# Fitting a nanobody to a methyltransferase surface of mixed chemistry

A binder at this site has to satisfy oily and charged groups at once. The target, a methyltransferase domain-containing protein from Paenibacillus, presents strands on which isoleucine, leucine and tyrosine lie among lysine, arginine and glutamate. Covering the oily side chains pays, but burying a charge without a partner is costly.

Target sequence: MELNLAKQAHHFPEVQTFISEAYRVLKPGGRLQLIDNVVPEDAALGRFYNEVEKLRDPSHVRALPKSEWIQRLEHSGFRLEALICLAKPFEFASWCERAGLTQLERERVEAAFRQAPQASRDFFSIREEGGKLIGFTGEAAYLEAAKVRLDS

Starting nanobody: QVQLVESGGGLVQAGGSLRLACIASGRTFRDYNMAWFRQAPGKEREFVAAIEKDDGDTYYGESVKGRFTISRDNAKNTVYLQMNRLKPEDTAVYFCAANKDFGFGLLTGKVPYFWGQGTQVTVSS

Co-folded model of the target and the binder:
Amino acid sequence: MELNLAKQAHHFPEVQTFISEAYRVLKPGGRLQLIDNVVPEDAALGRFYNEVEKLRDPSHVRALPKSEWIQRLEHSGFRLEALICLAKPFEFASWCERAGLTQLERERVEAAFRQAPQASRDFFSIREEGGKLIGFTGEAAYLEAAKVRLDS
Amino acid sequence: QVQLVESGGGLVQAGGSLRLACIASGRTFRDYNMAWFRQAPGKEREFVAAIEKDDGDTYYGESVKGRFTISRDNAKNTVYLQMNRLKPEDTAVYFCAANKDFGFGLLTGKVPYFWGQGTQVTVSS
């Protein structure tokens, strides 16, 4: 049996509970496959990403760094079998439109990007043209974790 | 079912550009997530880029980040790969792939539903 989670985990207030329940319901040999946006291991960069996503989407809880995903999966008994890092560009206008932002809300998000520390501007490749925010590039990760068969 | 035909491959010098196209035949192209993979001789097939059917989110492998751009034109049933600043290590057969489910098989290459036949890209130093 396989369980698939796509782009949902950053909305979970209790991600460890989800992981533990996934482990419990999977049969031995079962797999959990997930993809989600992740943050850098640097705490300040991670906080910046999570803050701007929360401004854009109030249902956002927290995107995790890859190391935390690995730790939480293994804490529940999974064996990590794959991790694939992916670059994920965001076009600012469509990113805001998909969240249904008003003009005022969009302006607040733009202001947060304009006030971004230089390290965040560099890491997220924040792009501006004519004083307008055009986009930025984050990271996604695909993870595959297995419930190992216990042969005796 | 869908059939995929790639085109636009060829020989190019390092630093050059190529644009690949993948034309899909069959109904409901707009319902497919689309991706490009590549395979160099003696190596495993490698994920290059993907574009989702609904919101058009794109994903790129780390080795092509900032150099390659995937796009789609649903009216023409076509997905494109714009490849800039090409390097000799980009030399490979490039495959178009399609999947109706959200992208796990497409991202890993393990279980895509449909594959094209591939187009050769050769980058000389």

Every structure and outcome here is predicted, and none is measured. Numbering runs sequentially along each chain, without an antibody scheme. Each mutant is made from the current lead, initially the starting nanobody, and compared with it. All mutations are in the nanobody.

## Mutant 1

CDR2 takes glutamate in place of Asp57, histidine in place of Thr58 and asparagine in place of Tyr59, while CDR3 takes isoleucine in place of Phe104. Asp57 forms salt bridges with target Lys7, Lys88 and Arg98, and Thr58 grazes target Pro89. Tyr59 rests on target Leu86, Lys88 and Ala140, and Phe104 on a patch including target Ala6, Ile35 and Tyr142.

The mutant is far inferior by the score, with no reliable docking. Altering the charged contact and both rings leaves the cause unclear.

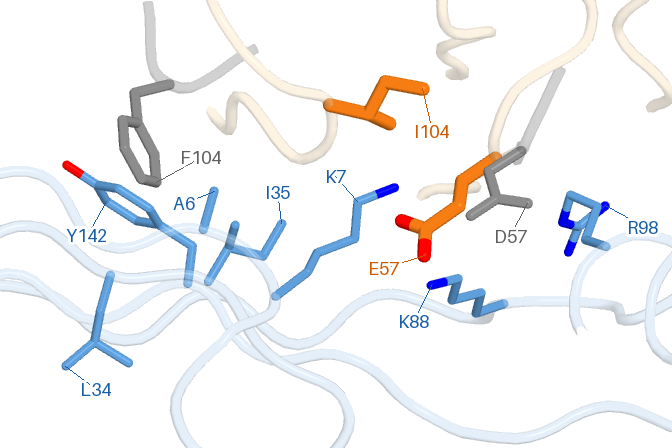
Isoleucine in place of Phe104 and glutamate in place of Asp57, with target Lys7, Ile35, Lys88, Arg98 and Tyr142 (old side chains gray, new orange, target blue). Each close-up shows one of several predicted models, with close polar atoms joined by dashes; the text follows the consensus of the predictions, so the two can differ.

## Mutant 2

Histidine goes in place of the salt-bridging Asp57, and leucine in place of Phe104, which covers target Ile35.

By the score this is far inferior, and its placement is uncertain. Mostly neutral histidine probably serves the target's basic cluster poorly, though leucine may contribute.

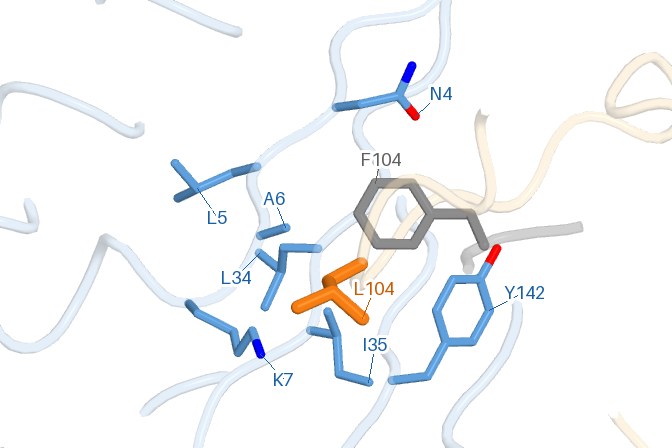
Leucine in place of Phe104, near target Ala6, Ile35 and Tyr142.

## Mutant 3

This mutant has glutamate in place of Tyr59, isoleucine in place of Phe104 and glutamine in place of Lys110. The rings cover target Leu86 and Ile35 respectively, and Lys110 pairs with target Glu144.

It proves far inferior, with no convincing complex. Keeping Asp57 is evidently not enough when both rings and an ion pair go.

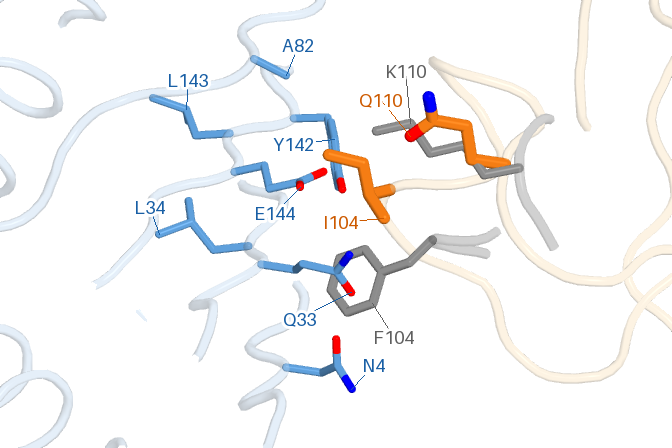
Isoleucine in place of Phe104 and glutamine in place of Lys110, near target Tyr142 and Glu144.

## Mutant 4

CDR2 gets serine in place of Asp55 and alanine in place of Asp57. Both acids pair with target Lys7, and Asp57 also with target Lys88 and Arg98.

The score rates it far inferior, and no dependable pose emerges. With only these acids changed, lost charge pairing is the likely cause.

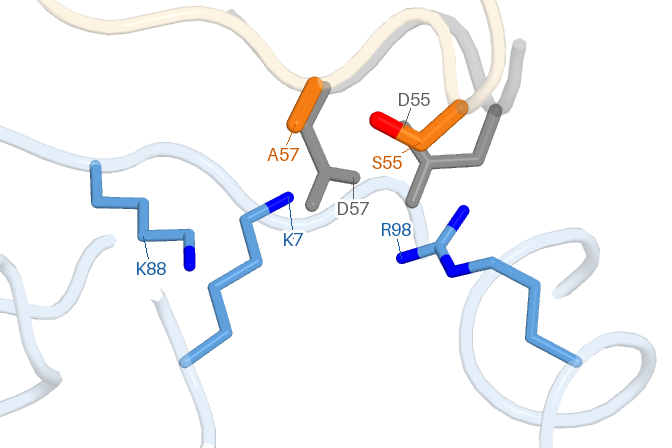
Serine in place of Asp55 and alanine in place of Asp57, facing target Lys7, Lys88 and Arg98.

## Mutant 5

Here we have arginine in place of Asp57, glutamine in place of Thr58, valine in place of Leu107 and isoleucine in place of Thr108. Beyond the CDR2 pair at the target's basic cluster, CDR3's Leu107 contacts target Ile35 and Leu86, and Thr108 meets target Tyr142.

The result is far inferior and cannot be placed reliably. Arginine would bring positive charge to an already positive site, a plausible source of repulsion.

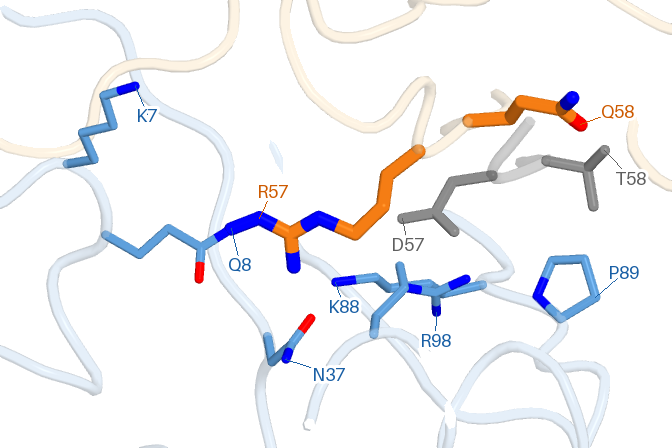
Arginine in place of Asp57 and glutamine in place of Thr58, near target Lys7, Lys88, Pro89 and Arg98.

## Mutant 6

CDR3 takes glutamate in place of Phe102, asparagine in place of Gly105, valine in place of Leu107 and tyrosine in place of Val111. Phe102 lies against target Ala6, Lys7 and Ile35, and Leu107 against target Ile35 and Leu86. The other two lack stable contacts.

Superior by the score, this becomes the current lead. Tyr111 packs against and hydrogen bonds to target Glu2 and Gln33, while Val107 sits on target Leu86 and Tyr142. Glu102 only brushes target Ala6, and Asn105 has no consistent partner. The tyrosine's reach may outweigh the lost phenylalanine, but its effect is not isolated.

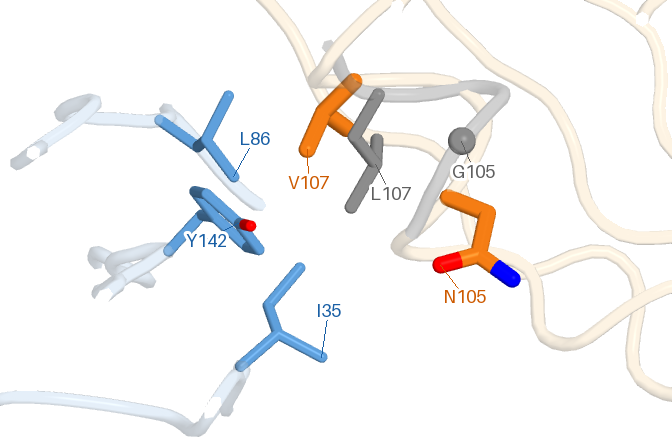
Valine in place of Leu107 and asparagine in place of Gly105, with target Ile35, Leu86 and Tyr142.

## Mutant 7

The mutations are isoleucine in place of both Glu52 and Asp57, leucine in place of Thr58 and phenylalanine in place of Thr108. Both CDR2 acids pair with target Lys7, Thr58 skims target Pro89, and Thr108 touches target Tyr142.

This comes out far inferior, without a credible docking. Oily side chains would probably leave the target's positive charges uncompensated.

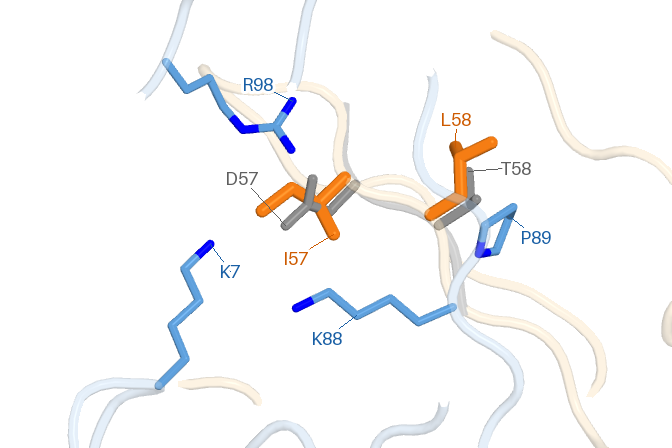
Isoleucine in place of Asp57 and leucine in place of Thr58, near target Lys7, Lys88, Pro89 and Arg98.

## Mutant 8

Glutamate stands in place of Asp55, glutamine in place of both Thr58 and Phe104, and methionine in place of Val107. Asp55 pairs with target Lys7, and Thr58 is peripheral. Phe104 covers target Asn4, Ala6, Ile35 and Tyr142, and Val107 meets target Leu86 and Tyr142.

The mutant is inferior by the score. Glu55 only grazes target Lys7 and Arg98, Gln58 stays peripheral, and Gln104 finds no stable partner. Met107 trades target Tyr142 for Ile35, so thinner coverage of that tyrosine may matter.

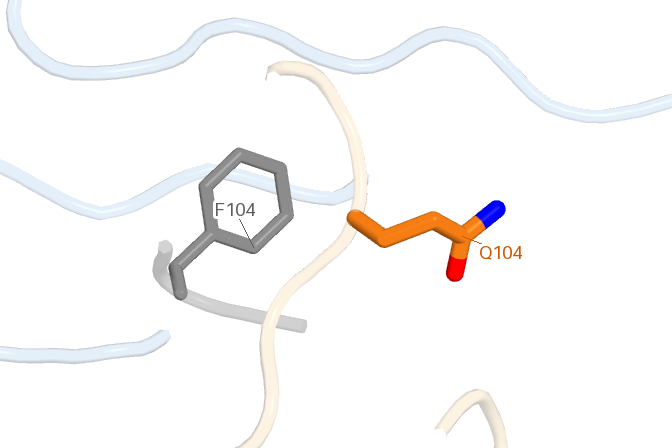
Glutamine in place of Phe104, with no target residue close enough to draw.

## Mutant 9

CDR3 receives valine in place of Phe104, glutamate in place of Lys110 and isoleucine in place of Tyr111. The old residues contact, respectively, the target's Ile35 patch, its Glu144, and its Glu2 and Gln33.

The score puts it far below the current lead, and the pose is unresolved. Glu110 would face another acid and isoleucine lacks tyrosine's hydroxyl, both plausible costs.

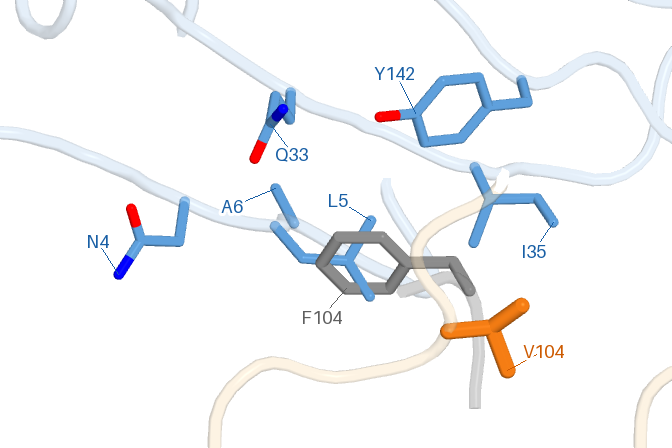
Valine in place of Phe104, near target Asn4, Ala6, Ile35 and Tyr142.

## Mutant 10

Serine goes in place of Asp57, phenylalanine in place of Glu102, threonine in place of Val107 and valine in place of Tyr111. Asp57 holds the target's basic cluster, Glu102 brushes target Ala6, Val107 packs on target Leu86, and Tyr111 bonds to target Glu2 and Gln33.

It is far inferior, with no trustworthy pose. Positions 102 and 111 return to residues the starting design docks with, so suspicion falls more on Ser57 or Thr107.

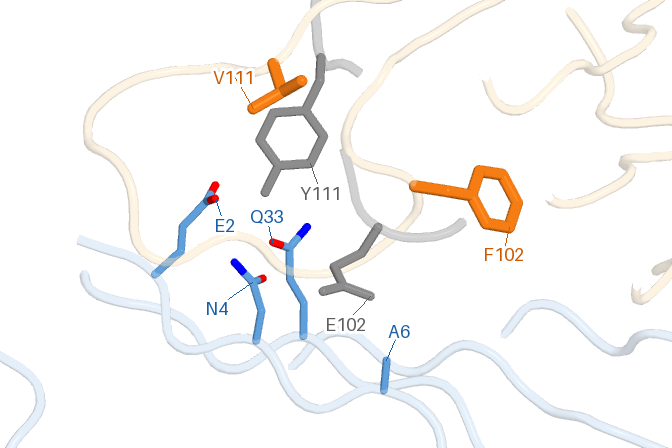
Valine in place of Tyr111 and phenylalanine in place of Glu102, near target Glu2, Asn4, Ala6 and Gln33.

## Mutant 11

This one carries serine in place of Asp57, alanine in place of both Thr58 and Thr108, and aspartate in place of Phe104. The CDR2 pair lies by target Lys88, and the CDR3 pair against target Tyr142.

A far inferior score follows, and docking is uncertain. The mutant probably suffers both from losing charge at the basic cluster and from adding it beside oily target Ile35.

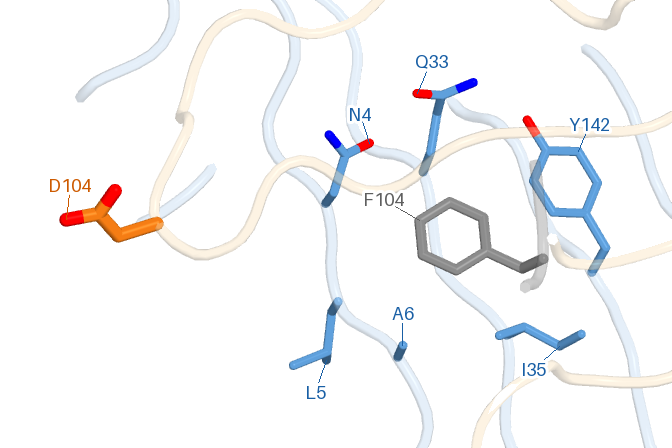
Aspartate in place of Phe104, near target Ala6, Ile35 and Tyr142.

## Mutant 12

CDR3 has serine in place of Phe104, glutamate in place of Val107, valine in place of Thr108 and arginine in place of Lys110. The first three old residues touch target Tyr142, and Lys110 pairs with target Glu144.

By the score it is far inferior, with no settled pose. Serine and glutamate would likely cover the target's hydrophobic strands poorly.

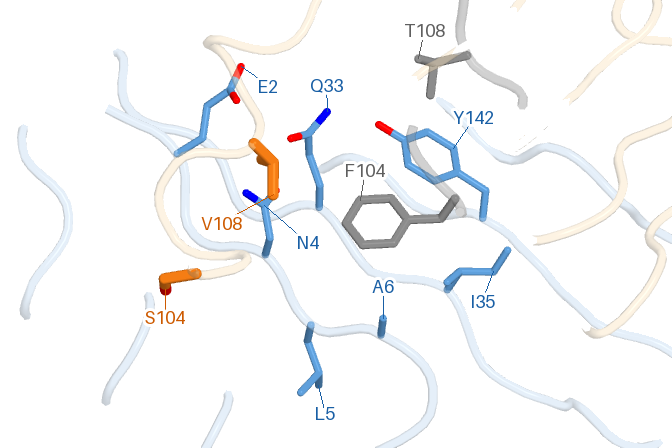
Valine in place of Thr108 and serine in place of Phe104, near target Gln33, Ile35 and Tyr142.

## Mutant 13

The changes are glutamate in place of Asp55, isoleucine in place of Gly103 and glutamine in place of Phe104. Asp55 pairs with target Lys7, Gly103 has no stable contact, and Phe104 covers the target's Ile35 patch.

The score finds it superior, making it the current lead. Gln104 packs on target Ile35 and Tyr142, Ile103 grazes target Ile35, and Glu55 brushes target Lys7 and Arg98. Glu102 gains target Asn4, while Val107 loses target Tyr142 and Tyr111 stops packing on target Gln33.

Mutant 8 shares Glu55 and Gln104, so context matters. Ile103 may steady the loop, or keeping Thr58 and Val107 may make the difference.

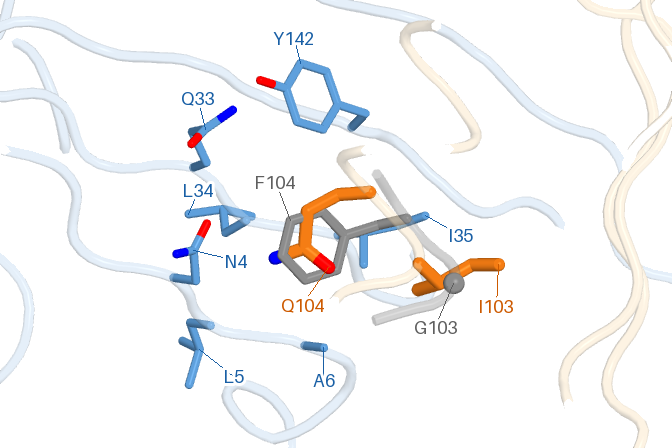
Glutamine in place of Phe104 and isoleucine in place of Gly103, near target Asn4, Ile35 and Tyr142.

## Mutant 14

Isoleucine comes in place of Tyr59, which spans target Ile35, Leu86, Lys88 and Ala140. Methionine comes in place of Val107, which rests on target Leu86.

This pairing is far inferior by the score. Ile59 keeps only target Leu86, and Asp57 loses its salt bridge and packing with target Lys88. Met107 gains target Ile35 and Glu55 gains target Arg98, to no avail. The tyrosine ring may hold that lysine in position for Asp57, although methionine could share the blame.

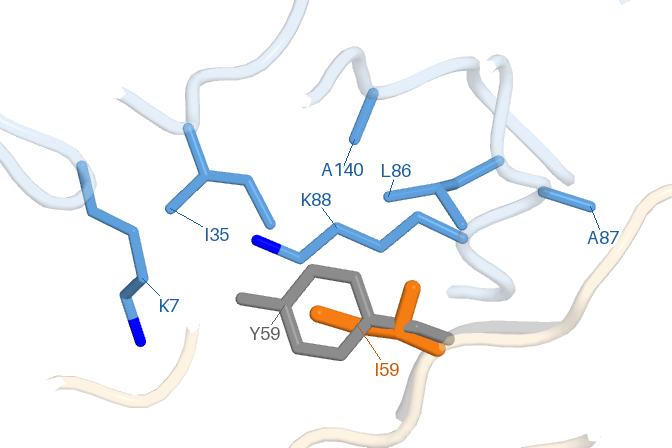
Isoleucine in place of Tyr59, near target Ile35, Leu86, Lys88 and Ala140.

## Mutant 15

We now have leucine in place of Glu55, asparagine in place of Tyr59, serine in place of Thr108 and tryptophan in place of Tyr111. Glu55 skims target Lys7 and Arg98, Tyr59 spans target Ile35 to Lys88, Thr108 meets target Tyr142, and Tyr111 grazes target Glu2.

The outcome is far inferior, and the nanobody docks differently. Leu55 meets the target's own Asp57 and makes a backbone hydrogen bond with target Arg98. Asn59 keeps only target Ile35, Ser108 loses contact, and Trp111 lands on target Ala22, Val25 and Leu26. Losing Tyr59's broad footing may permit the shift.

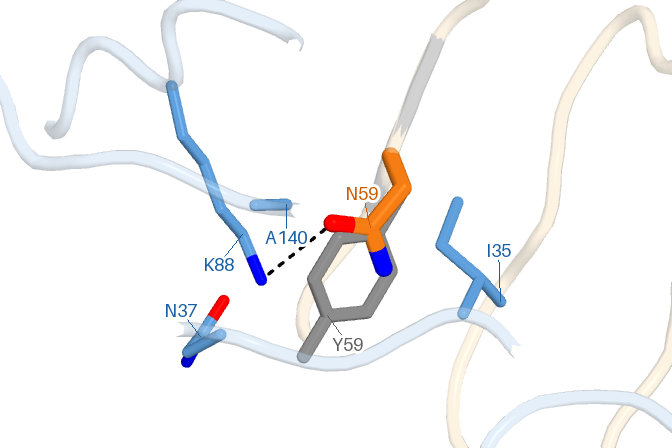
Asparagine in place of Tyr59, with target Ile35, Asn37, Lys88 and Ala140.

## Mutant 16

CDR3 takes proline in place of Gly109 and glutamate in place of Tyr113. Neither old residue contacts the target consistently.

The mutant is superior by the score and takes over as the current lead. The new residues also lack stable contacts, but Val107 regains target Tyr142, and Tyr111 packs on target Gln33 and hydrogen bonds to target Glu144. Proline may stiffen the loop in a useful shape, though its effect cannot be separated from the glutamate's.

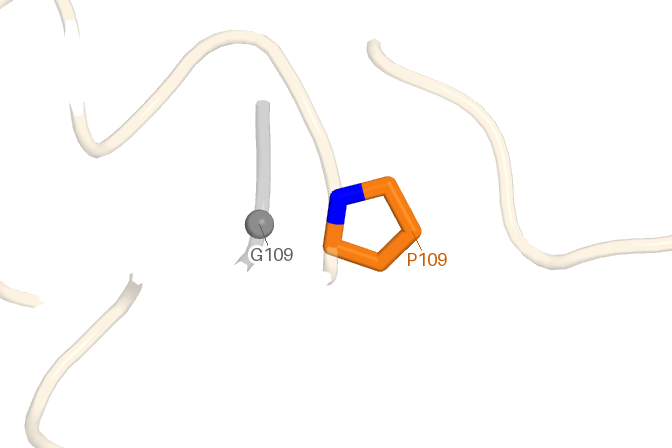
Proline in place of Gly109, with no target residue close enough to draw.

## Mutant 17

Glycine appears in place of Asp57, threonine in place of Val107 and arginine in place of Tyr111. Asp57 engages the basic cluster, Val107 covers target Ile84, Leu86 and Tyr142, and Tyr111 contacts target Gln33 and Glu144.

The score marks it far inferior. Gly57 merely grazes target Lys88, Thr107 keeps only target Tyr142, and Asn105 loses a hydrogen bond to target Gln33. Arg111 pairs with target Glu2 but sits near the like-charged target Arg31, probably a poor trade for these losses.

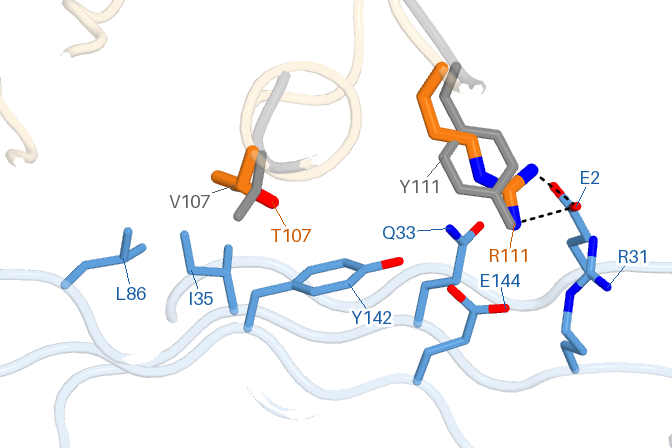
Arginine in place of Tyr111 and threonine in place of Val107, with target Glu2, Arg31, Gln33, Leu86 and Tyr142.

## What this target wants

The best design is mutant 16, which also carries the mutations of mutants 6 and 13. It is far superior to the start by the score, with a confidently predicted interface.

Final nanobody: QVQLVESGGGLVQAGGSLRLACIASGRTFRDYNMAWFRQAPGKEREFVAAIEKDEGDTYYGESVKGRFTISRDNAKNTVYLQMNRLKPEDTAVYFCAANKDEIQNLVTPKYPEFWGQGTQVTVSS

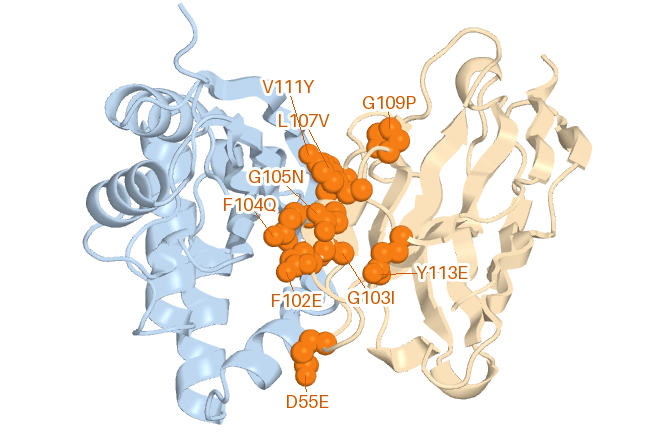
The final complex, with the target pale blue, the nanobody pale orange and side chains that differ from the start as orange spheres.

In CDR2, the predictions favor aspartate at 57 for target Lys7, Lys88 and Arg98, supported by Glu52, and tyrosine at 59 across target Ile35, Leu86, Lys88 and Ala140. Every mutant altering 57 or 59 is far inferior, though always alongside other mutations. In the framework, Phe47 covers target Leu86 and Tyr60 makes a backbone hydrogen bond with target Ala87.

In CDR3, they favor compact, oily valine at 107, threonine at 108 against target Tyr142, lysine at 110 for target Glu144, and tyrosine at 111 for target Gln33 and Glu144. Position 104 need not be aromatic: in the final loop, glutamine packs on target Ile35 and Tyr142 while hydrogen bonding to target Asn4, and Asn105 bonds to target Gln33. Residues without direct contacts also appear to matter, perhaps by shaping the loop.

The predictions argue against stripping or reversing the negative charge facing the basic cluster, shrinking Tyr59, placing an acid opposite target Glu144, or putting charges on the hydrophobic patch around target Ile35 and Leu86.